The target is a tetratricopeptide repeat protein from Adineta, possibly a single domain of it.

Target sequence: MGNYPKALSSHEKALEIRQQSLPPNHPNLAMSYNNIGLVYENMGNYSKARTFYEYAIQIGEQSLASNHPNLQNYRNNLEDVKNK

Starting nanobody, numbered sequentially along the chain: QVQLQESGGGLVMTGGSLRLSCAVSGRTALIVAVAWFRQAPGKEREFVSGMNIPLERTYSADSVKDRFTISRDKTKNTVYLQMNSLKPEDTAVYYCAAGTKVTVSGGYFYINVDYWGQGTQVTVSS

Co-folded model of the target and the binder:
């Protein structure tokens, strides 16, 4: 089994650094939110996974083209956990 | 574009408790931090307590750390400040603040405030 608490801590630290150094709508912030969502999904915490995918989509909609592959990926991830 | 609406202030006796609310509305997609500040008569506005919203991490000034707690209700998009063991020196106008950037250094929370509320008066009598 993976070390999800350690993976989560690493991604949260990365997000904290990016929150300080990047513009608030930067695509890398959206990617960080999505990565945290994936960790929560793998842990079975679908409520938090949905929350972080929603953050990723909200940022991505302000900085990426509407058909951008990353934005589509974030939307697919949200849809995959909405019914759980 | 972001509106902050404080409520819950009032008159309370020393040792009492009060809970402030800050309703956050409007275009909130880029807000990453909400904080409470206060300004006593004749003093500068000072940080009280703050939250990194996505990470759900909270920070409080040393002077209030063991008495005040910041929390959030996601469903109402409302941030609270629970103030316990109130003292006359806590008398101030309390302001809700929101920002799109936040820095934590040495355990201290720094927010570039993009939006301020109108404030709510807290008065602690002897």

Nothing here was measured, and all structures and outcomes are computed predictions.

## Candidate 1: positions 54 and 102

The binder takes two substitutions, P to I at position 54 and V to Q at position 102. P54, in the CDR2 loop, rests against the target's Y33 and Y55, while V102, in CDR3, grazes its Q19 and Q20.

The pair ranks worse, so the starting design stays. The model cannot place this candidate reliably, and either substitution could be responsible.

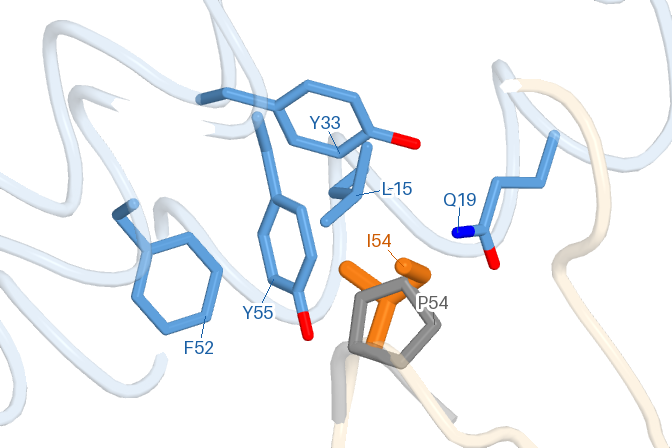
P to I at position 54 near target Y33 and Y55, with the old side chain gray, the new one orange and target residues blue. Each close-up shows one of several predicted models, with close polar atoms joined by dashes; the description keeps to bonds found in a majority of the models.

## Candidate 2: position 102

The substitution is V to Y at position 102, where the small valine only just reaches target Q19 and Q20.

It is predicted to be helpful, making this the best design so far. Y102 lies against both glutamines and hydrogen bonds to Q19, probably because tyrosine offers a broad ring and a polar tip. Elsewhere, binder V32 meets target Q19, binder L55 meets target F52, and the framework's K74 forms a salt bridge with target E54. Binder T103 loses touch with target Q20.

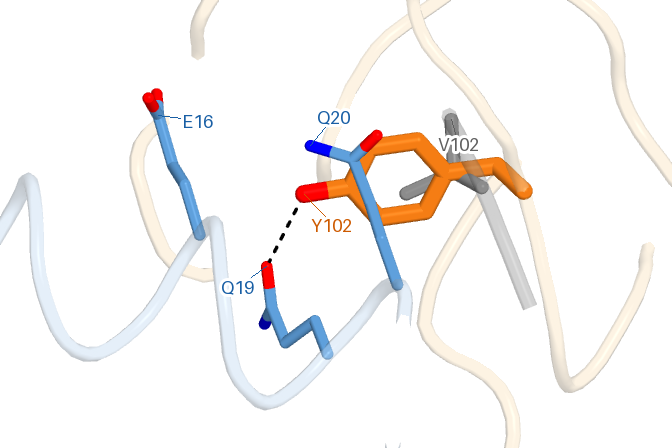
V to Y at position 102, beside target E16, Q19 and Q20.

## Candidate 3: position 55

Next is L to N at position 55. This CDR2 leucine nestles among the target's E12, L15, E16 and F52.

The candidate is expected to be a much weaker binder and is dropped. No dependable complex emerges. Asparagine is close to leucine in size but polar, so it likely suits the greasy surface of L15 and F52 poorly.

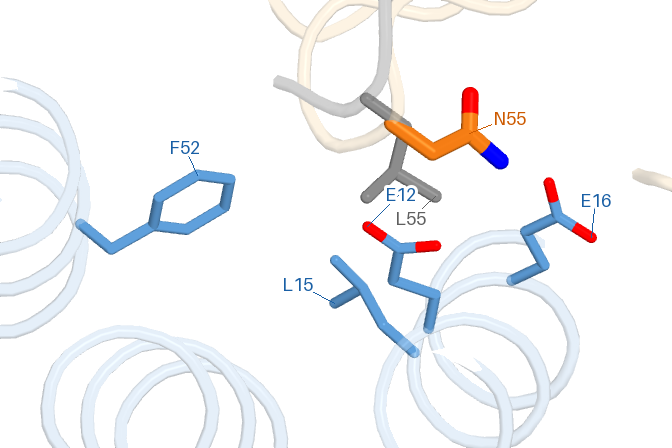
L to N at position 55, overlaid on the earlier design's pose, with target E12, L15, E16 and F52.

## Candidate 4: position 57

R to Y at position 57 replaces a CDR2 arginine that forms salt bridges with target E12 and E16.

The predicted effect is strongly negative, and arginine stays. The binder's placement becomes uncertain, plausibly because a neutral ring cannot complement these acidic residues as a positive charge does.

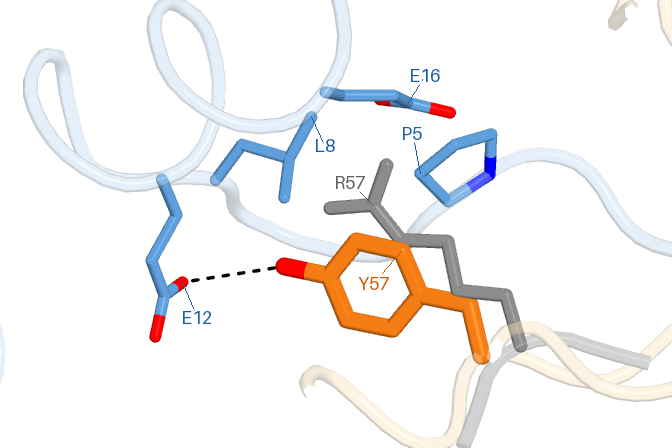
R to Y at position 57, with target P5, L8, E12 and E16.

## Candidate 5: positions 29 and 30

CDR1 receives A to G at position 29 and L to V at position 30. A29 brushes the target's Q58, I59 and Q62, and L30 leans on its P24, N25 and Q62.

This combination ranks far worse and is set aside, with no trustworthy structure to inspect. Glycine may loosen the loop and valine may be too short, but their effects cannot be separated.

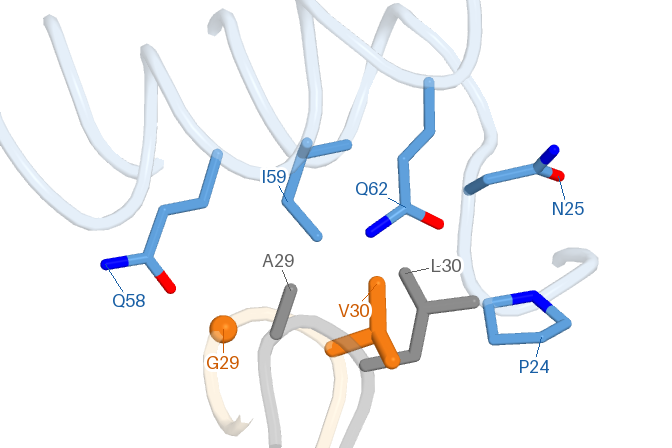
A to G at position 29 and L to V at position 30, with target P24, N25, Q58, I59 and Q62.

## Candidate 6: position 53

I to V at position 53 trims a CDR2 side chain that makes only glancing contact with target Y55.

The substitution is predicted to be harmless, but brings no clear gain and is not kept. Valine skims Y55 in the same way, although binder K74 loses a hydrogen bond to target T51. Isoleucine's extra carbon seems to matter little.

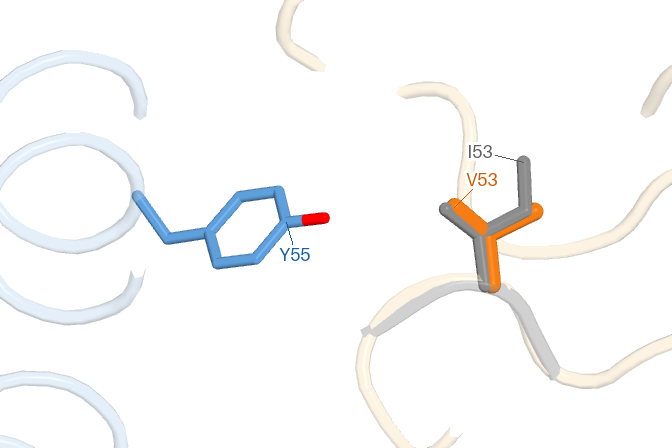
I to V at position 53, next to target Y55.

## Candidate 7: position 57

With R to K at position 57, a different basic residue replaces the arginine paired with target E12 and E16.

The result is expected to be a stronger binder and becomes the best design so far. K57 retains only the salt bridge to E16, so the contacts do not explain the gain. Taken with the tyrosine result, it suggests that positive charge matters more here than arginine's particular shape.

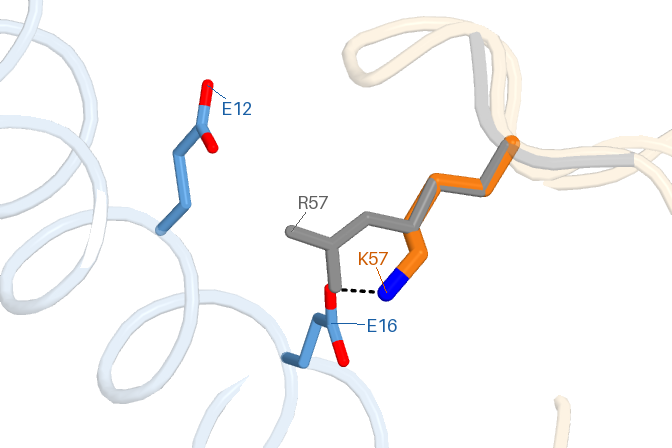
R to K at position 57, facing target E12 and E16.

## Candidate 8: position 54

P to A at position 54 removes the proline ring that sits against target Y33 and Y55.

It ranks worse, so proline remains. A54 touches target F52 and Y55 instead. Binder K74 gains contact with target T51, while binder V32 parts from target Q19. Proline may both fit the tyrosines better and hold CDR2 in shape through its restricted backbone.

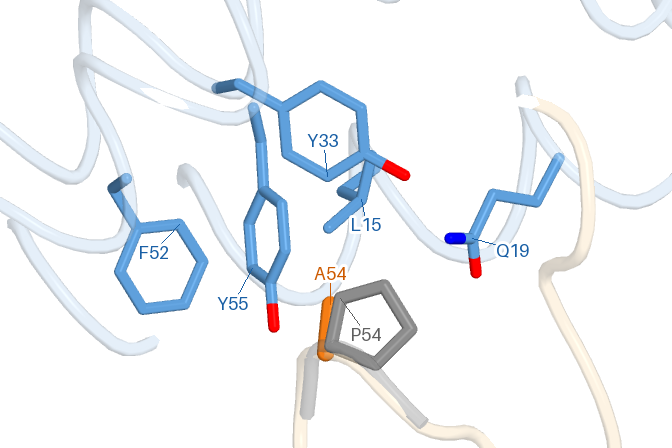
P to A at position 54, among target Y33, F52 and Y55.

## Candidate 9: position 105

S to E at position 105 puts a negative charge in CDR3, at a serine with no lasting target contact.

The predicted effect is neutral, and the substitution is not carried forward. Glutamate finds no steady partner either, which is probably why it is tolerated.

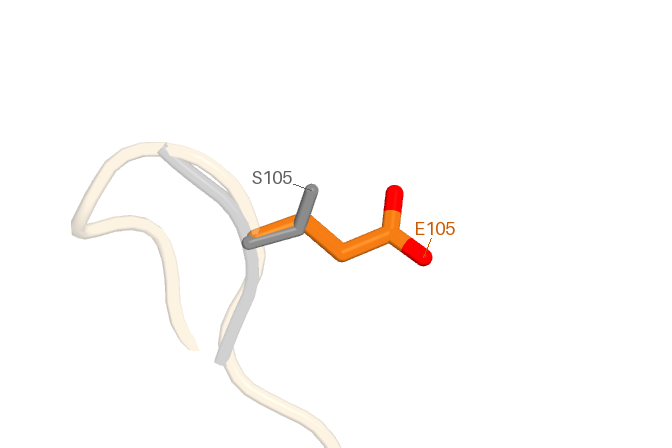
S to E at position 105, with no target residue near enough to draw.

## Candidate 10: positions 101 and 102

This candidate combines K to N at position 101 with Y to Q at position 102. In CDR3, K101 hydrogen bonds to the backbone of target Q20 and L22, while Y102 covers target Q19 and Q20.

Together they are predicted to be very harmful, and neither is kept. The model settles on no convincing arrangement. Losing lysine's reach, tyrosine's ring or both could account for that.

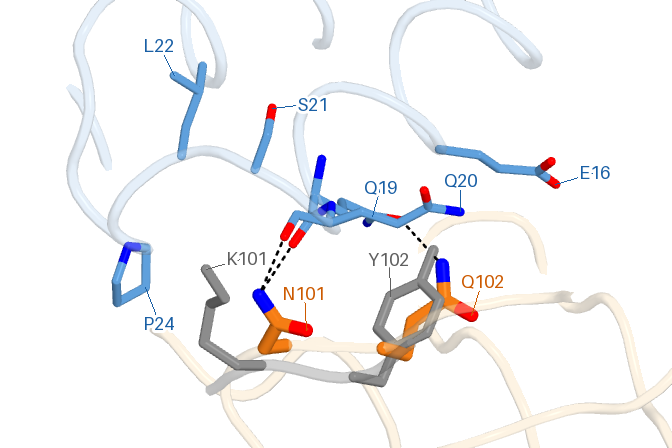
K to N at position 101 and Y to Q at position 102, near target Q19, Q20 and L22.

## Candidate 11: position 102

Y to H at position 102 puts a smaller ring where tyrosine contacts target Q20 and hydrogen bonds to Q19.

It ranks far worse, leaving tyrosine in place. Histidine only grazes target E16, Q19 and Q20. Binder L55 loses target F52, and the backbone of binder V104 loses its hydrogen bond to Q20. New contacts from binder A29 to target Q58 and binder Y59 to target E16 apparently do not compensate. An aromatic ring alone seems insufficient without tyrosine's reach.

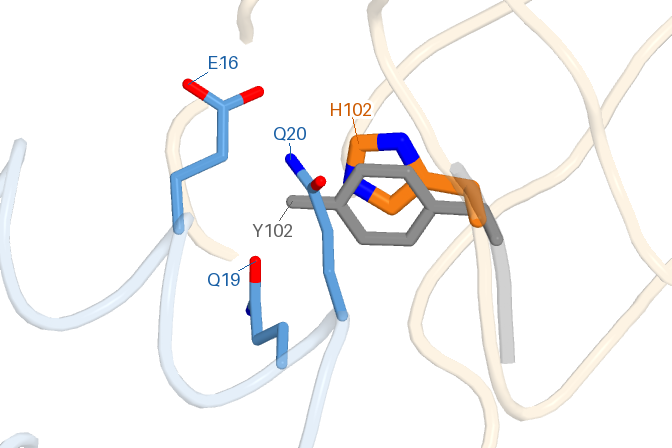
Y to H at position 102, with target E16, Q19 and Q20.

## Candidate 12: position 102

Y to E at position 102 exchanges the ring lying on target Q19 and Q20 for a flexible acid.

A much weaker binder is expected, and the candidate is discarded. Its docking is too uncertain to read. Glutamate lacks the ring's surface and may also be repelled by the target's nearby E16.

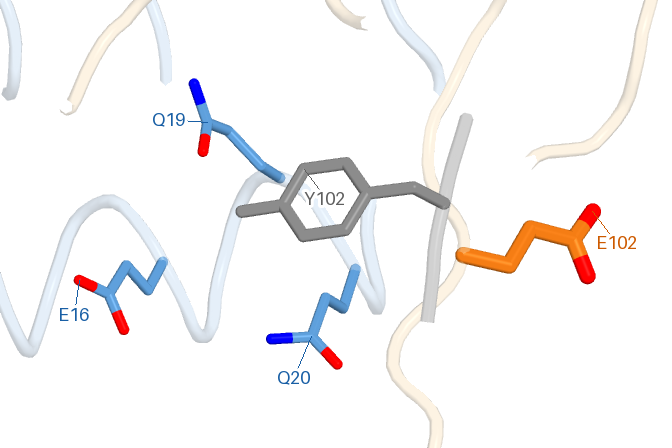
Y to E at position 102, overlaid on the earlier design's pose, with target E16, Q19 and Q20.

## Candidate 13: position 30

L to I at position 30 moves the branch point of the CDR1 side chain touching target P24, N25 and Q62.

The predicted effect is negative, so leucine stays. I30 keeps N25 and Q62 but trades P24 for target I59. Binder V32 also loses target Q19, while binder K74 gains target T51. Leucine's shape may be better for reaching the target loop that carries P24.

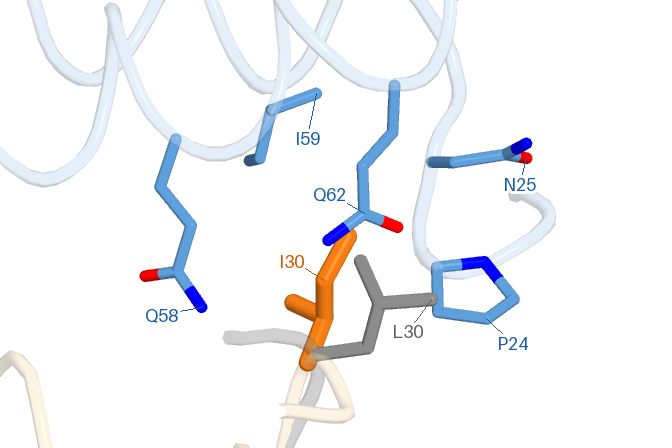
L to I at position 30, with target P24, N25, I59 and Q62.

## Candidate 14: positions 53 and 108

I to V at position 53 returns, now with Y to R at position 108. I53 lightly touches target Y55, and Y108, in CDR3, has no stable contact with the target.

The pair ranks better, and both substitutions enter the best design so far. V53 still skims Y55 and R108 finds no steady partner, so the contacts offer no explanation. Valine's earlier neutral result hints at a role for arginine, but that was in a different background, and R108 is never tested alone.

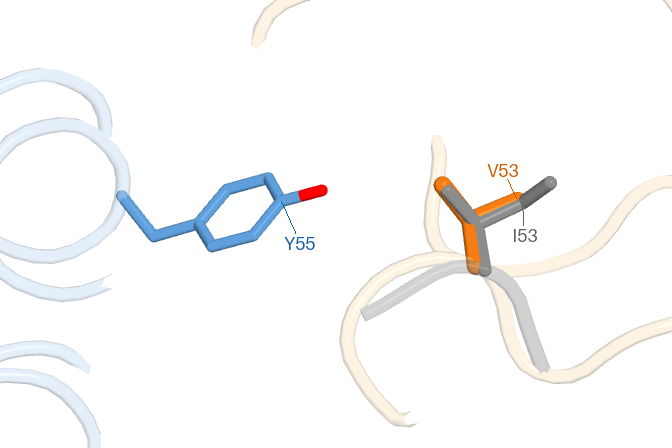
I to V at position 53, beside target Y55.

## Candidate 15: positions 27 and 101

Here R to Y at position 27 accompanies K to W at position 101. R27, in CDR1, has no persistent target contact, whereas K101 hydrogen bonds to the backbone of target Q20 and L22.

The combination is predicted to be very harmful and is dropped. Y27 remains unengaged. W101 lies against Q20 and bonds to its backbone, but not to that of L22. Binder A29 and K74 gain contacts, while binder V32 loses target Q19 and binder E56 loses its salt bridge to target K48. The bulky tryptophan may shift the binder, though position 27 could contribute too.

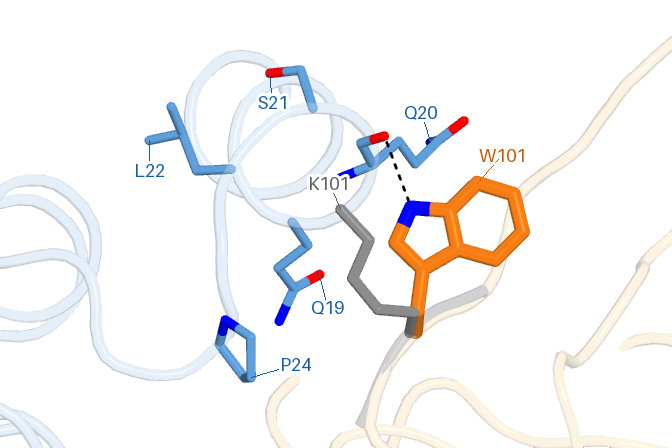
K to W at position 101, near target Q20, S21 and L22.

## Candidate 16: position 54

P to A at position 54 is now made in the design carrying V53 and R108, where proline still rests on target Y33 and Y55.

This time it ranks far worse, and proline is retained. Alanine keeps both tyrosine contacts, but binder L30, V32 and E56 lose their links to target Q62, Q19 and K48, respectively. Such scattered losses fit the idea that proline supports the geometry of the wider interface.

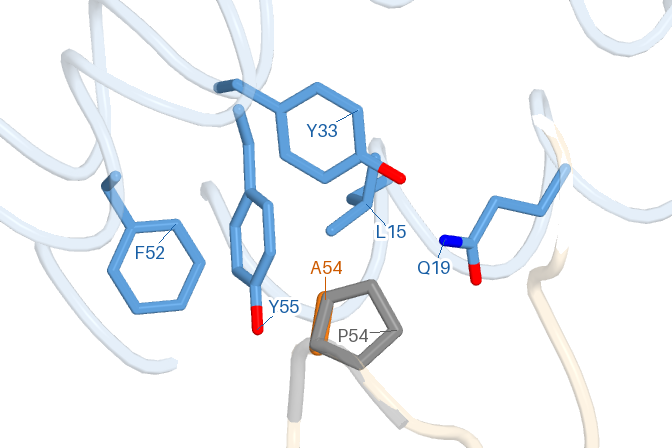
P to A at position 54, with target Q19, Y33 and Y55.

## Candidate 17: positions 29 and 102

A to L at position 29 comes with Y to V at position 102. A29 sits at the fringe of target Q58, I59 and Q62, and Y102 engages target Q19 and Q20.

The predicted effect is strongly negative, so neither is adopted. L29 presses against Q58 and Q62, while V102 touches Q19 without a hydrogen bond. Binder T103 regains Q20, but binder V32 loses Q19 and binder K101 loses its bond to target L22. Undoing the earlier tyrosine gain is a likely cause, although leucine's share is unknown.

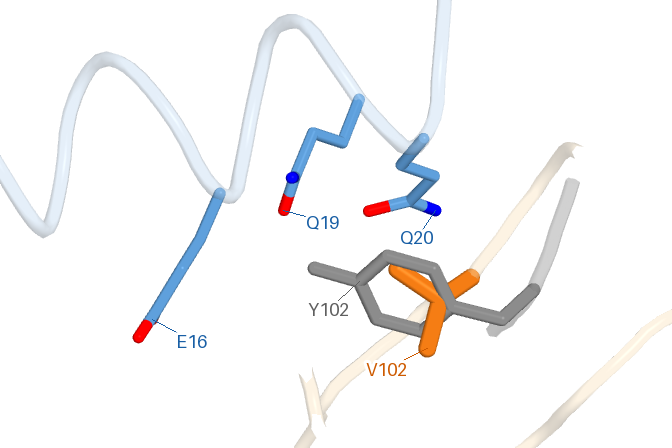
Y to V at position 102, with target E16, Q19 and Q20.

## Candidate 18: position 29

A to D at position 29 introduces an acid where alanine brushes target Q58, I59 and Q62.

This candidate is expected to be a far weaker binder and is not kept. D29 gains a hydrogen bond to Q62, yet binder K101 loses its bonds to the backbone of target Q20 and L22. A local gain in CDR1 seems to cost a more valuable grip in CDR3.

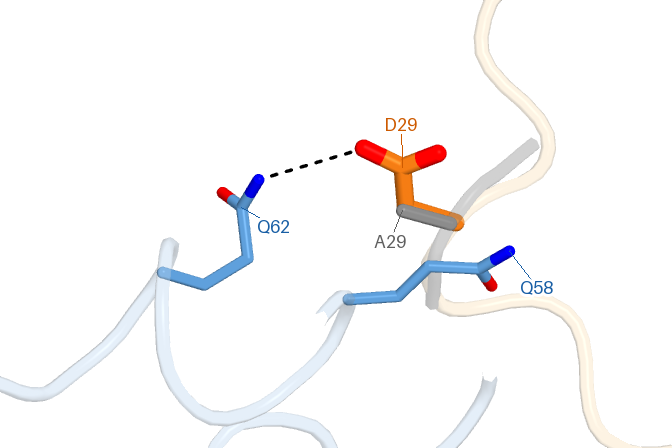
A to D at position 29, beside target Q58 and Q62.

## The resulting design

The best design overall is candidate 14, which ranks far better than the start and has a confidently predicted interface. It carries I to V at position 53, R to K at position 57, V to Y at position 102 and Y to R at position 108.

Final sequence: QVQLQESGGGLVMTGGSLRLSCAVSGRTALIVAVAWFRQAPGKEREFVSGMNVPLEKTYSADSVKDRFTISRDKTKNTVYLQMNSLKPEDTAVYYCAAGTKYTVSGGRFYINVDYWGQGTQVTVSS

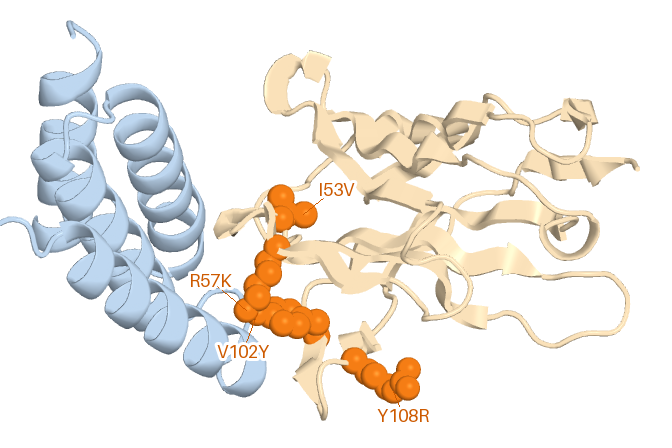
The whole final complex, with the target pale blue, the binder pale orange and side chains that differ from the start as orange spheres.

## What this target wants

The predictions favor a CDR3 that grips the end of the target helix around Q19 and Q20. Tyrosine at binder position 102 supplies both surface and a hydrogen bond, and lysine at 101 reaches the target backbone at Q20 and L22. Binder V32, N52 and the backbone of V104 support the same patch.

In CDR2, they favor proline at 54 against target Y33 and Y55, hydrophobic leucine at 55 beside target L15 and F52, and a positive charge at 57, preferably lysine, facing target E16. In CDR1, leucine is preferred at 30 and small, neutral alanine at 29. Salt bridges from binder E56 and K74 to target K48 and E54 round out the modelled interface, though neither binder position is varied.

The predictions argue against smaller or acidic residues at 102, alanine at 54, a polar residue at 55, loss of the charge at 57 and an acid at 29. Positions 53, 105 and 108 appear to leave more room for change. Elsewhere, they disfavor substitutions that add a contact locally while loosening the hold on the target's Q19 to L22.